# Fitting a minibinder to a YopX domain protein

The target is a YopX protein domain-containing protein, and the sequence used here may represent just one domain of it. Its binding site combines an exposed stretch of β-strand with a neighboring helix and nearby loops.

Target sequence: MKPLVYKGLRKNLNRSEWVSSDEIKQSYSQIRLLSVENDTYAWVPIEDGTLCRGSEAKDNTGQRIYEKDHIEFDCKSIQDKPMVGEVYYSVDKYQWRCKAINQQDTPQHDAVLDFDLAFVLNNGKVKVIGNRLEGYEHE

The starting design was a 67-residue minibinder: MERELTEEEREAELEEAKAAARRIARKLAPHAAGRGSATIIIDPPLSDGRYYVIDLDADGNIIESEQ

A model of the two together, with the target as the first chain:
Amino acid sequence: MKPLVYKGLRKNLNRSEWVSSDEIKQSYSQIRLLSVENDTYAWVPIEDGTLCRGSEAKDNTGQRIYEKDHIEFDCKSIQDKPMVGEVYYSVDKYQWRCKAINQQDTPQHDAVLDFDLAFVLNNGKVKVIGNRLEGYEHE
Amino acid sequence: MERELTEEEREAELEEAKAAARRIARKLAPHAAGRGSATIIIDPPLSDGRYYVIDLDADGNIIESEQ
Repeated sequence: MKPLVYKGLRKNLNRSEWVSSDEIKQSYSQIRLLSVENDTYAWVPIEDGTLCRGSEAKDNTGQRIYEKDHIEFDCKSIQDKPMVGEVYYSVDKYQWRCKAINQQDTPQHDAVLDFDLAFVLNNGKVKVIGNRLEGYEHE
Repeated sequence: MERELTEEEREAELEEAKAAARRIARKLAPHAAGRGSATIIIDPPLSDGRYYVIDLDADGNIIESEQ
């Protein structure tokens, strides 16, 4: 079964705290996720633009992998140091993918490695280490 | 530092980047077969706006193109 799961950054906490749920609603421009607080369900508002869809995959610690997550993963065939990539869903390929974000080949060009997420999960340990949306909202 | 590269130097750096990408593709291809796909994209794009791309499909093929 593939449950639809989401997460979002709780509103007014400086993008410091995630809430996740399979229940979502929107009133006007405000998205809320259904969460359990003090043994009671509550609709928790999230920061604008921070809704992330969850993949069905989990990292090696059991954490679900979401849109815009930064994952650290092994790719020993290329390098001994773990790679870091950003997770996204490809509409064109109808699949979850991971784009590496820490490669540089020459001063003028970077090799951007883009993997099927299943490829990453099948080739070593994977750990969620953050998400693009954490921290300051704008620069 | 602030010196602009000549056209010859830009082409050499591009060819170096392509060679590096091909080396990566050869290392990854055995691991892609039967397990998933991978793509290597040289950024920034070529002068005409297309990207030099190497695709590794699930059958282990290495496919170079400009997209």

Nothing was measured in a lab: the structures were predicted, and each effect was judged by the prediction model's score for the interface.

At the start, the binder's first strand and its flanking residues paired with the target's backbone from D110 to D116. The binder's first helix lay alongside, reaching from the target loop around H109 to the target helix carrying F119. Each candidate made a single replacement in the current lead, meaning the best design up to that point.

## The first helix and the loop that follows it

The first candidate, L14V, changed a residue early in the binder's first helix and was predicted to bind worse. Leucine had rested against target H109, whereas valine kept no consistent contact with the target. Valine is shorter and less favorable in helices, so lost reach, a less stable helix or both may have been responsible.

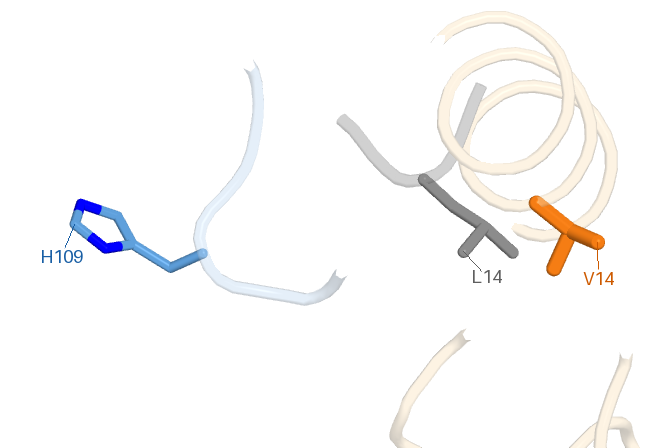
L14V beside target H109, with the old side chain in gray, the new one in orange and the target residue in blue. Dashes in these pictures mark polar contacts in a single prediction; the description keeps to bonds found in a majority of the models.

With R35L, in the loop joining the binder's helix to its first strand, predicted affinity decreased. Arginine had formed a hydrogen bond with target N123, which a leucine side chain cannot do. That loss is a plausible cause, although the model could not place this variant reliably enough to show its contacts.

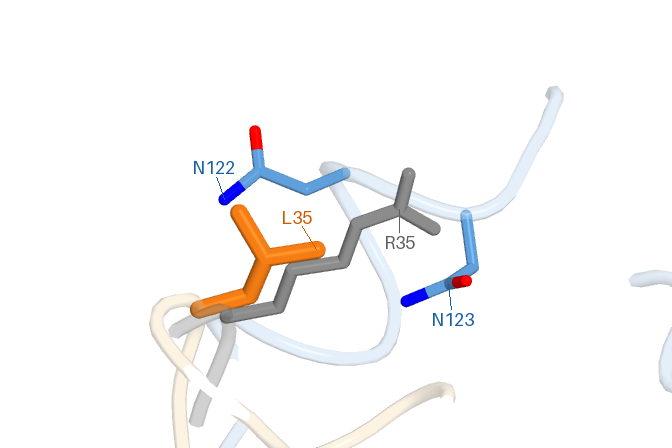
The binder's R35L replacement, with target N122 and N123.

R35F put an aromatic ring at the same loop position and was also predicted to weaken binding. Its binding geometry was uncertain too. A ring might in principle lie against nearby target F119, but phenylalanine shares leucine's inability to make a side-chain hydrogen bond to N123. Together, the two results suggested that hydrophobic bulk was a poor substitute for a charged, hydrogen-bonding tip.

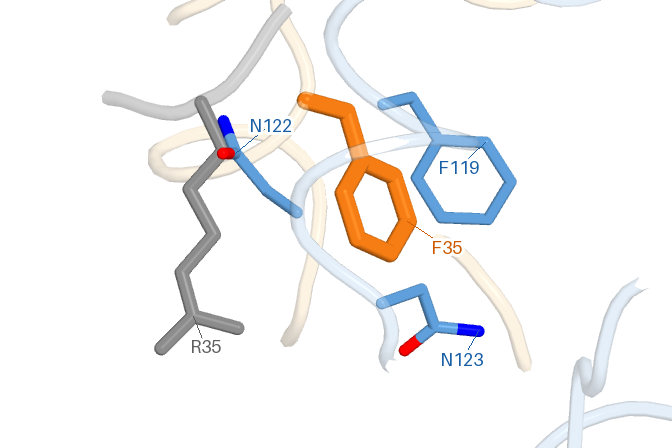
R35F shown with target F119, N122 and N123.

The candidate carrying E16P, in the binder's first helix, was inferior by the score. Glutamate had touched target T106, and proline had no stable partner. New hydrogen bonds appeared elsewhere, from the backbone of binder H31 to target N123 and between the backbones of binder R35 and target F119, but evidently did not compensate. Proline lacks the amide hydrogen that helps hold a helix together, so the cost may have been partly structural.

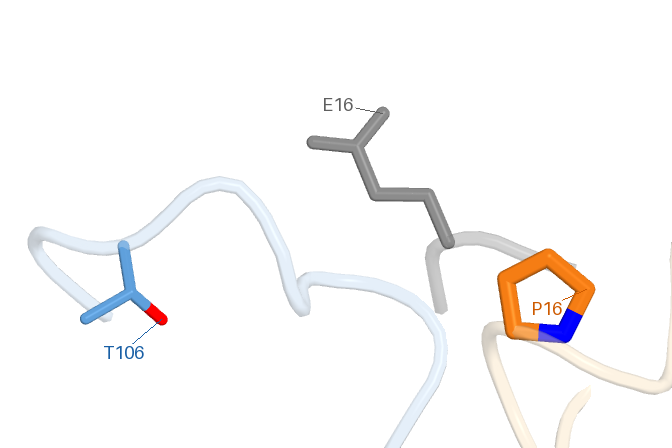
E16P in the binder's helix, near target T106.

Farther along that helix, I24L decreased predicted affinity. Leucine kept isoleucine's contact with target I78 and also reached target L113, while binder R35 gained a backbone hydrogen bond with target F119. However, binder L28 lost its contact with target F115. Isoleucine and leucine differ only in branching, and that change of shape may have been enough to disturb more valuable packing one helical turn away.

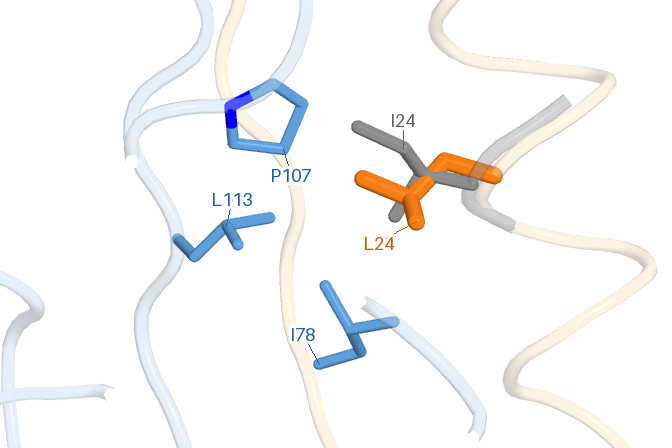
I24L among target I78, P107 and L113.

K27L, also in the first helix, left predicted binding about the same, so the starting design remained the current lead. Both lysine and leucine lay against target S77. Lysine has a long hydrocarbon stem, and the result suggested that this contact did not depend on the charge at its end.

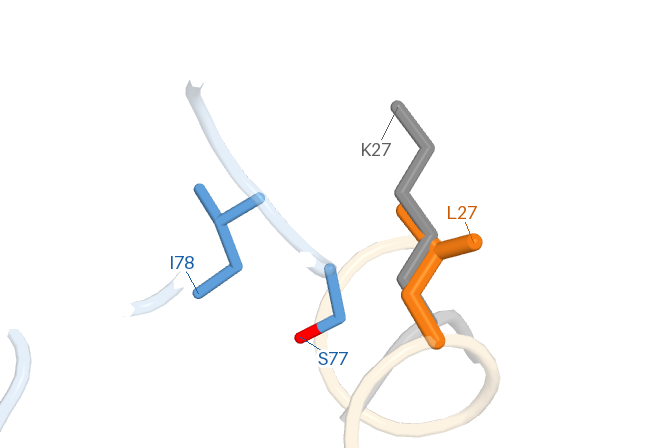
K27L next to target S77 and I78.

## The paired strand and the hydrophobic patch

I40F, in the binder's first strand, was predicted to bind far worse. Isoleucine had sat against target L113, part of a hydrophobic patch that includes I78, F115 and F119. With phenylalanine, the model found no dependable arrangement of the complex. A β-branched side chain suits a strand, and the larger, rigid ring probably did not fit the space available beside the paired backbones.

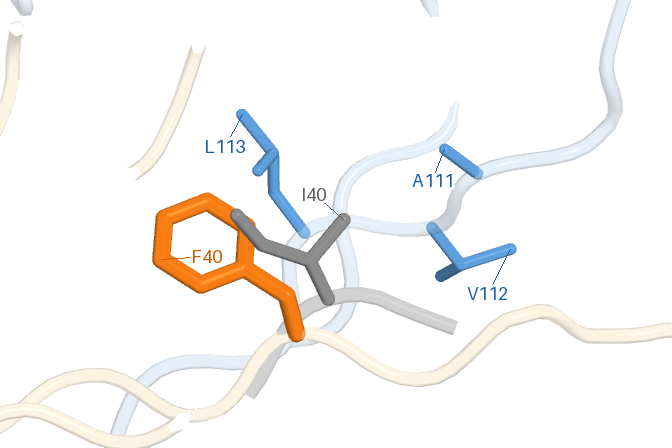
I40F opposite target A111, V112 and L113.

Predicted affinity decreased sharply with L28P, in the binder's first helix. Leucine had bridged target I78, F115 and F119, while the proline variant could not be positioned with any certainty. Proline likely did two kinds of harm, removing the side chain that reached into the patch and distorting the helix that presented it.

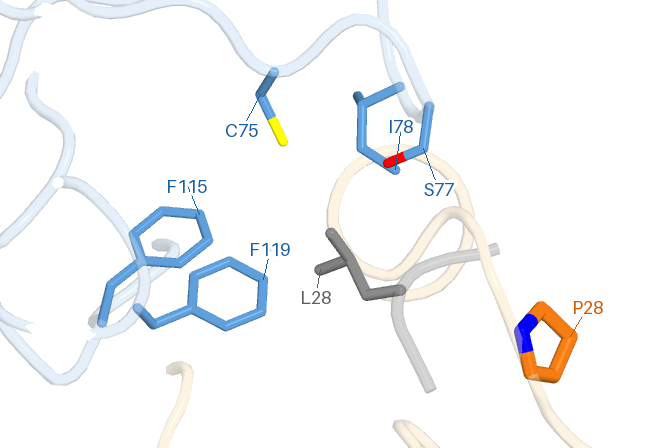
The L28P variant laid onto the earlier design's pose, with target C75, S77, I78, F115 and F119.

In the first strand, I41M was about level with the current lead by the score and was not kept. The backbone hydrogen bond with target V112 survived, methionine added packing against that residue, and the backbone of binder H31 gained a hydrogen bond to target N123. Strand pairing uses main-chain atoms, which may explain the tolerance. The extra contacts brought no clear benefit.

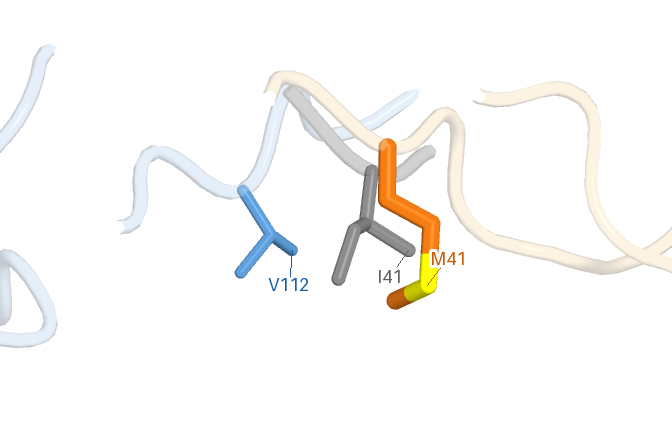
I41M alongside target V112.

L28R introduced a charged side chain into the helix and was predicted to weaken binding greatly. No trustworthy binding mode emerged to replace leucine's contacts with target I78, F115 and F119. Arginine is comfortable in helices, so helix disruption was an unlikely explanation this time. More probably, the hydrophobic patch could not accommodate its length and charge.

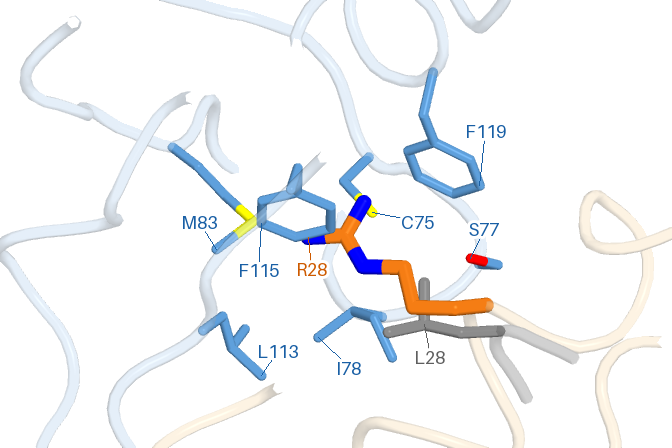
The L28R variant overlaid on the earlier design's pose, with target residues including I78, L113, F115 and F119.

Near the end of the binder's first helix, A32V increased predicted affinity and became the current lead. Valine touched target F119, as alanine had, and neighboring binder H31 gained a contact with target S77. The somewhat larger nonpolar side chain may have fitted more snugly against the aromatic ring, or nudged the helix end toward the target loop.

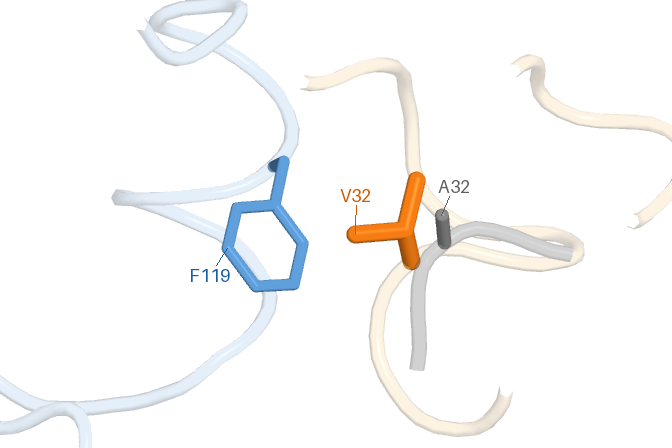
A32V against target F119.

## Along the helix and around the start of the strand

E16D, made in the design now carrying V32, left predicted affinity essentially unchanged and was not carried forward. In the current lead, this helix glutamate only grazed target Q108, and the shorter aspartate had no lasting contact. Since aspartate and proline both lacked a target partner, the earlier proline result more likely reflected backbone strain, although the two were tested in different leads.

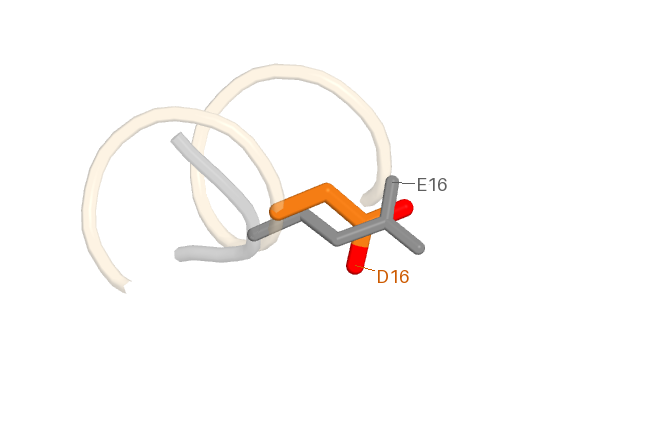
E16D in the binder, with no target residue close enough to be drawn.

The S37M candidate, altered just before the binder's first strand, was far inferior by the score. Serine had formed a hydrogen bond with target R97. Methionine lost it, while keeping the backbone hydrogen bonds to target D116. Binder A17, I42 and P44 all picked up contacts with target H109, without rescuing the result. A small hydroxyl-bearing residue seemed to suit this charged corner much better than a long nonpolar one.

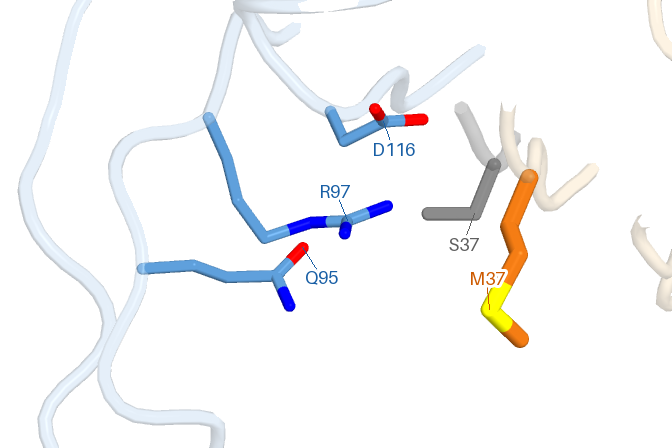
S37M with target Q95, R97 and D116.

Back in the helix, L28Y was predicted to bind much worse. Leucine contacted target I78 and F115 in the current lead, and the model could not settle on a placement for the tyrosine variant. Tyrosine is bulkier and carries a hydroxyl that is costly to bury. Taken with proline and arginine, it suggested that this position depended on both leucine's shape and its nonpolar character.

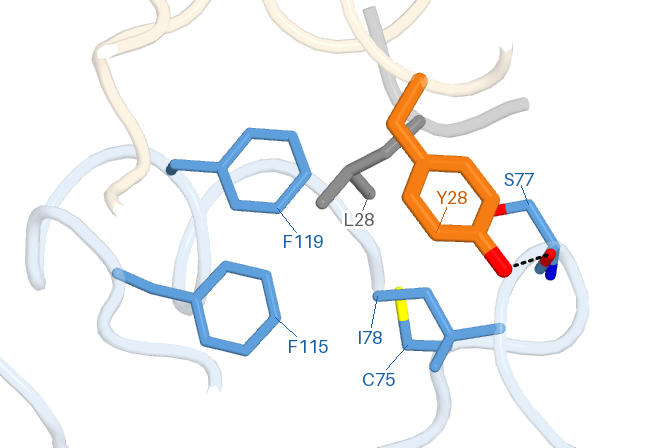
The L28Y variant superimposed on the earlier design's pose, with target C75, S77, I78, F115 and F119.

## The helix end and the polar rim

R35K, in the binder's connecting loop, was predicted to strengthen binding, and it joined V32 in the current lead. Arginine had leaned on target F119 and formed a hydrogen bond with N123. Lysine kept both interactions and also packed against target N122 and N123, while its backbone formed hydrogen bonds with N122 and the backbone of F119. At the far end of the strand, binder D43 gained a contact with target V112.

Unlike leucine and phenylalanine, lysine preserved a positive charge and a hydrogen bond donor. Its smaller tip may have let the loop settle closer to the target helix.

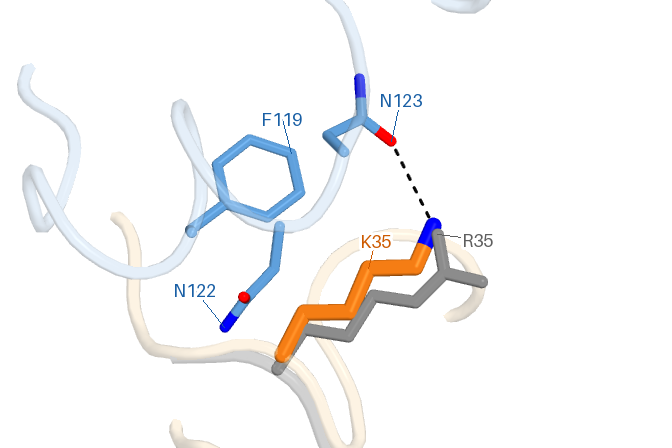
R35K beside target F119, N122 and N123.

Predicted affinity decreased with H31Y, near the end of the binder's helix. Tyrosine touched target S77 just as histidine had, and the contact between binder D43 and target V112 disappeared. The larger ring found no new partner, but the contacts do not clearly explain the decline.

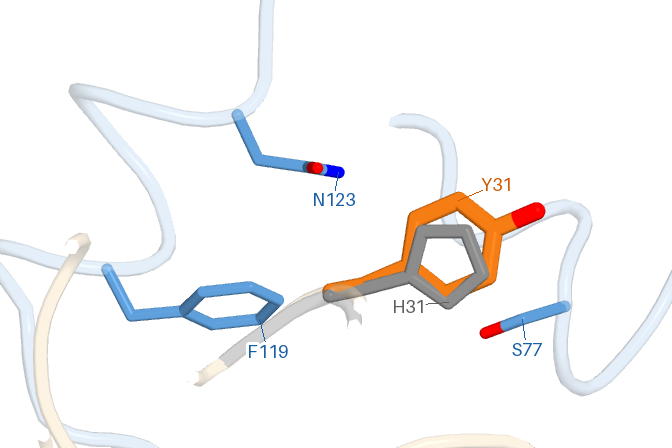
H31Y with target S77, F119 and N123.

H31E, at the same position, was superior by the score and became the current lead. Where histidine had simply rested against target S77, glutamate packed against target C75, S77, F119 and N123. It also formed hydrogen bonds with the backbone of K76 and S77 and with the side chains of S77 and N123.

A carboxylate can accept several hydrogen bonds at once, which probably let it link the target's loop and helix in a way neither ring could. The contact between binder D43 and target V112 was lost here as well, so that loss alone was unlikely to account for the tyrosine result.

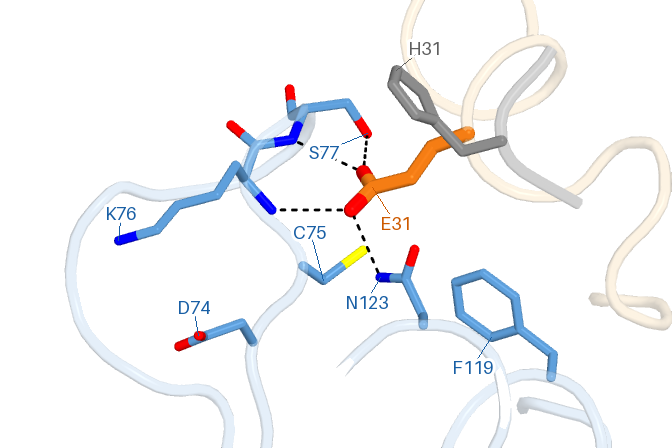
H31E among target D74, C75, K76, S77, F119 and N123.

## The interface as a whole

The best design overall combined A32V, R35K and H31E, and it was predicted to bind far better than the starting design. Its interface was modelled with confidence, and all three replacements clustered where the binder's first helix turned into the connecting loop.

Final sequence: MERELTEEEREAELEEAKAAARRIARKLAPEVAGKGSATIIIDPPLSDGRYYVIDLDADGNIIESEQ

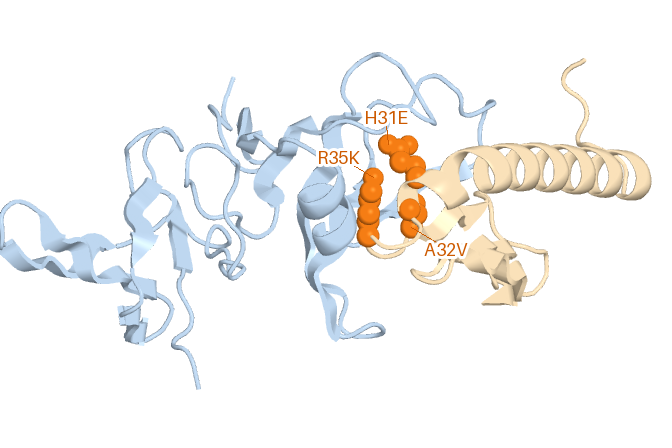
The final complex, with the target in pale blue, the binder in pale orange and the side chains that differ from the start as orange spheres.

The predictions favored a binder that paired its backbone with the target's and covered the adjacent hydrophobic patch with well-fitted aliphatic side chains. Binder S37, T39, I41 and D43 supplied the pairing, with target D116, D114, V112 and D110 respectively. Over the patch, binder L28 met target I78 and F115, A38 met F115, I40 met L113, and V32 met F119. A salt bridge also joined binder D55 to target K93, though no candidate tested its value.

Around that core, the predictions favored specific polar groups on the binder: glutamate at 31 to accept hydrogen bonds from the target's loop and helix, lysine at 35 to engage target N122 and N123, and a small serine at 37 beside target D116 and R97. Positions 16, 27 and 41 tolerated aspartate, leucine and methionine respectively, with no clear gain.

The predictions disfavored proline in the binder's helix, a shorter side chain at 14, altered branching at 24, tyrosine at 31 and hydrophobic residues at 35. They argued most strongly against proline, arginine or tyrosine in place of L28, methionine in place of S37, and phenylalanine in place of I40.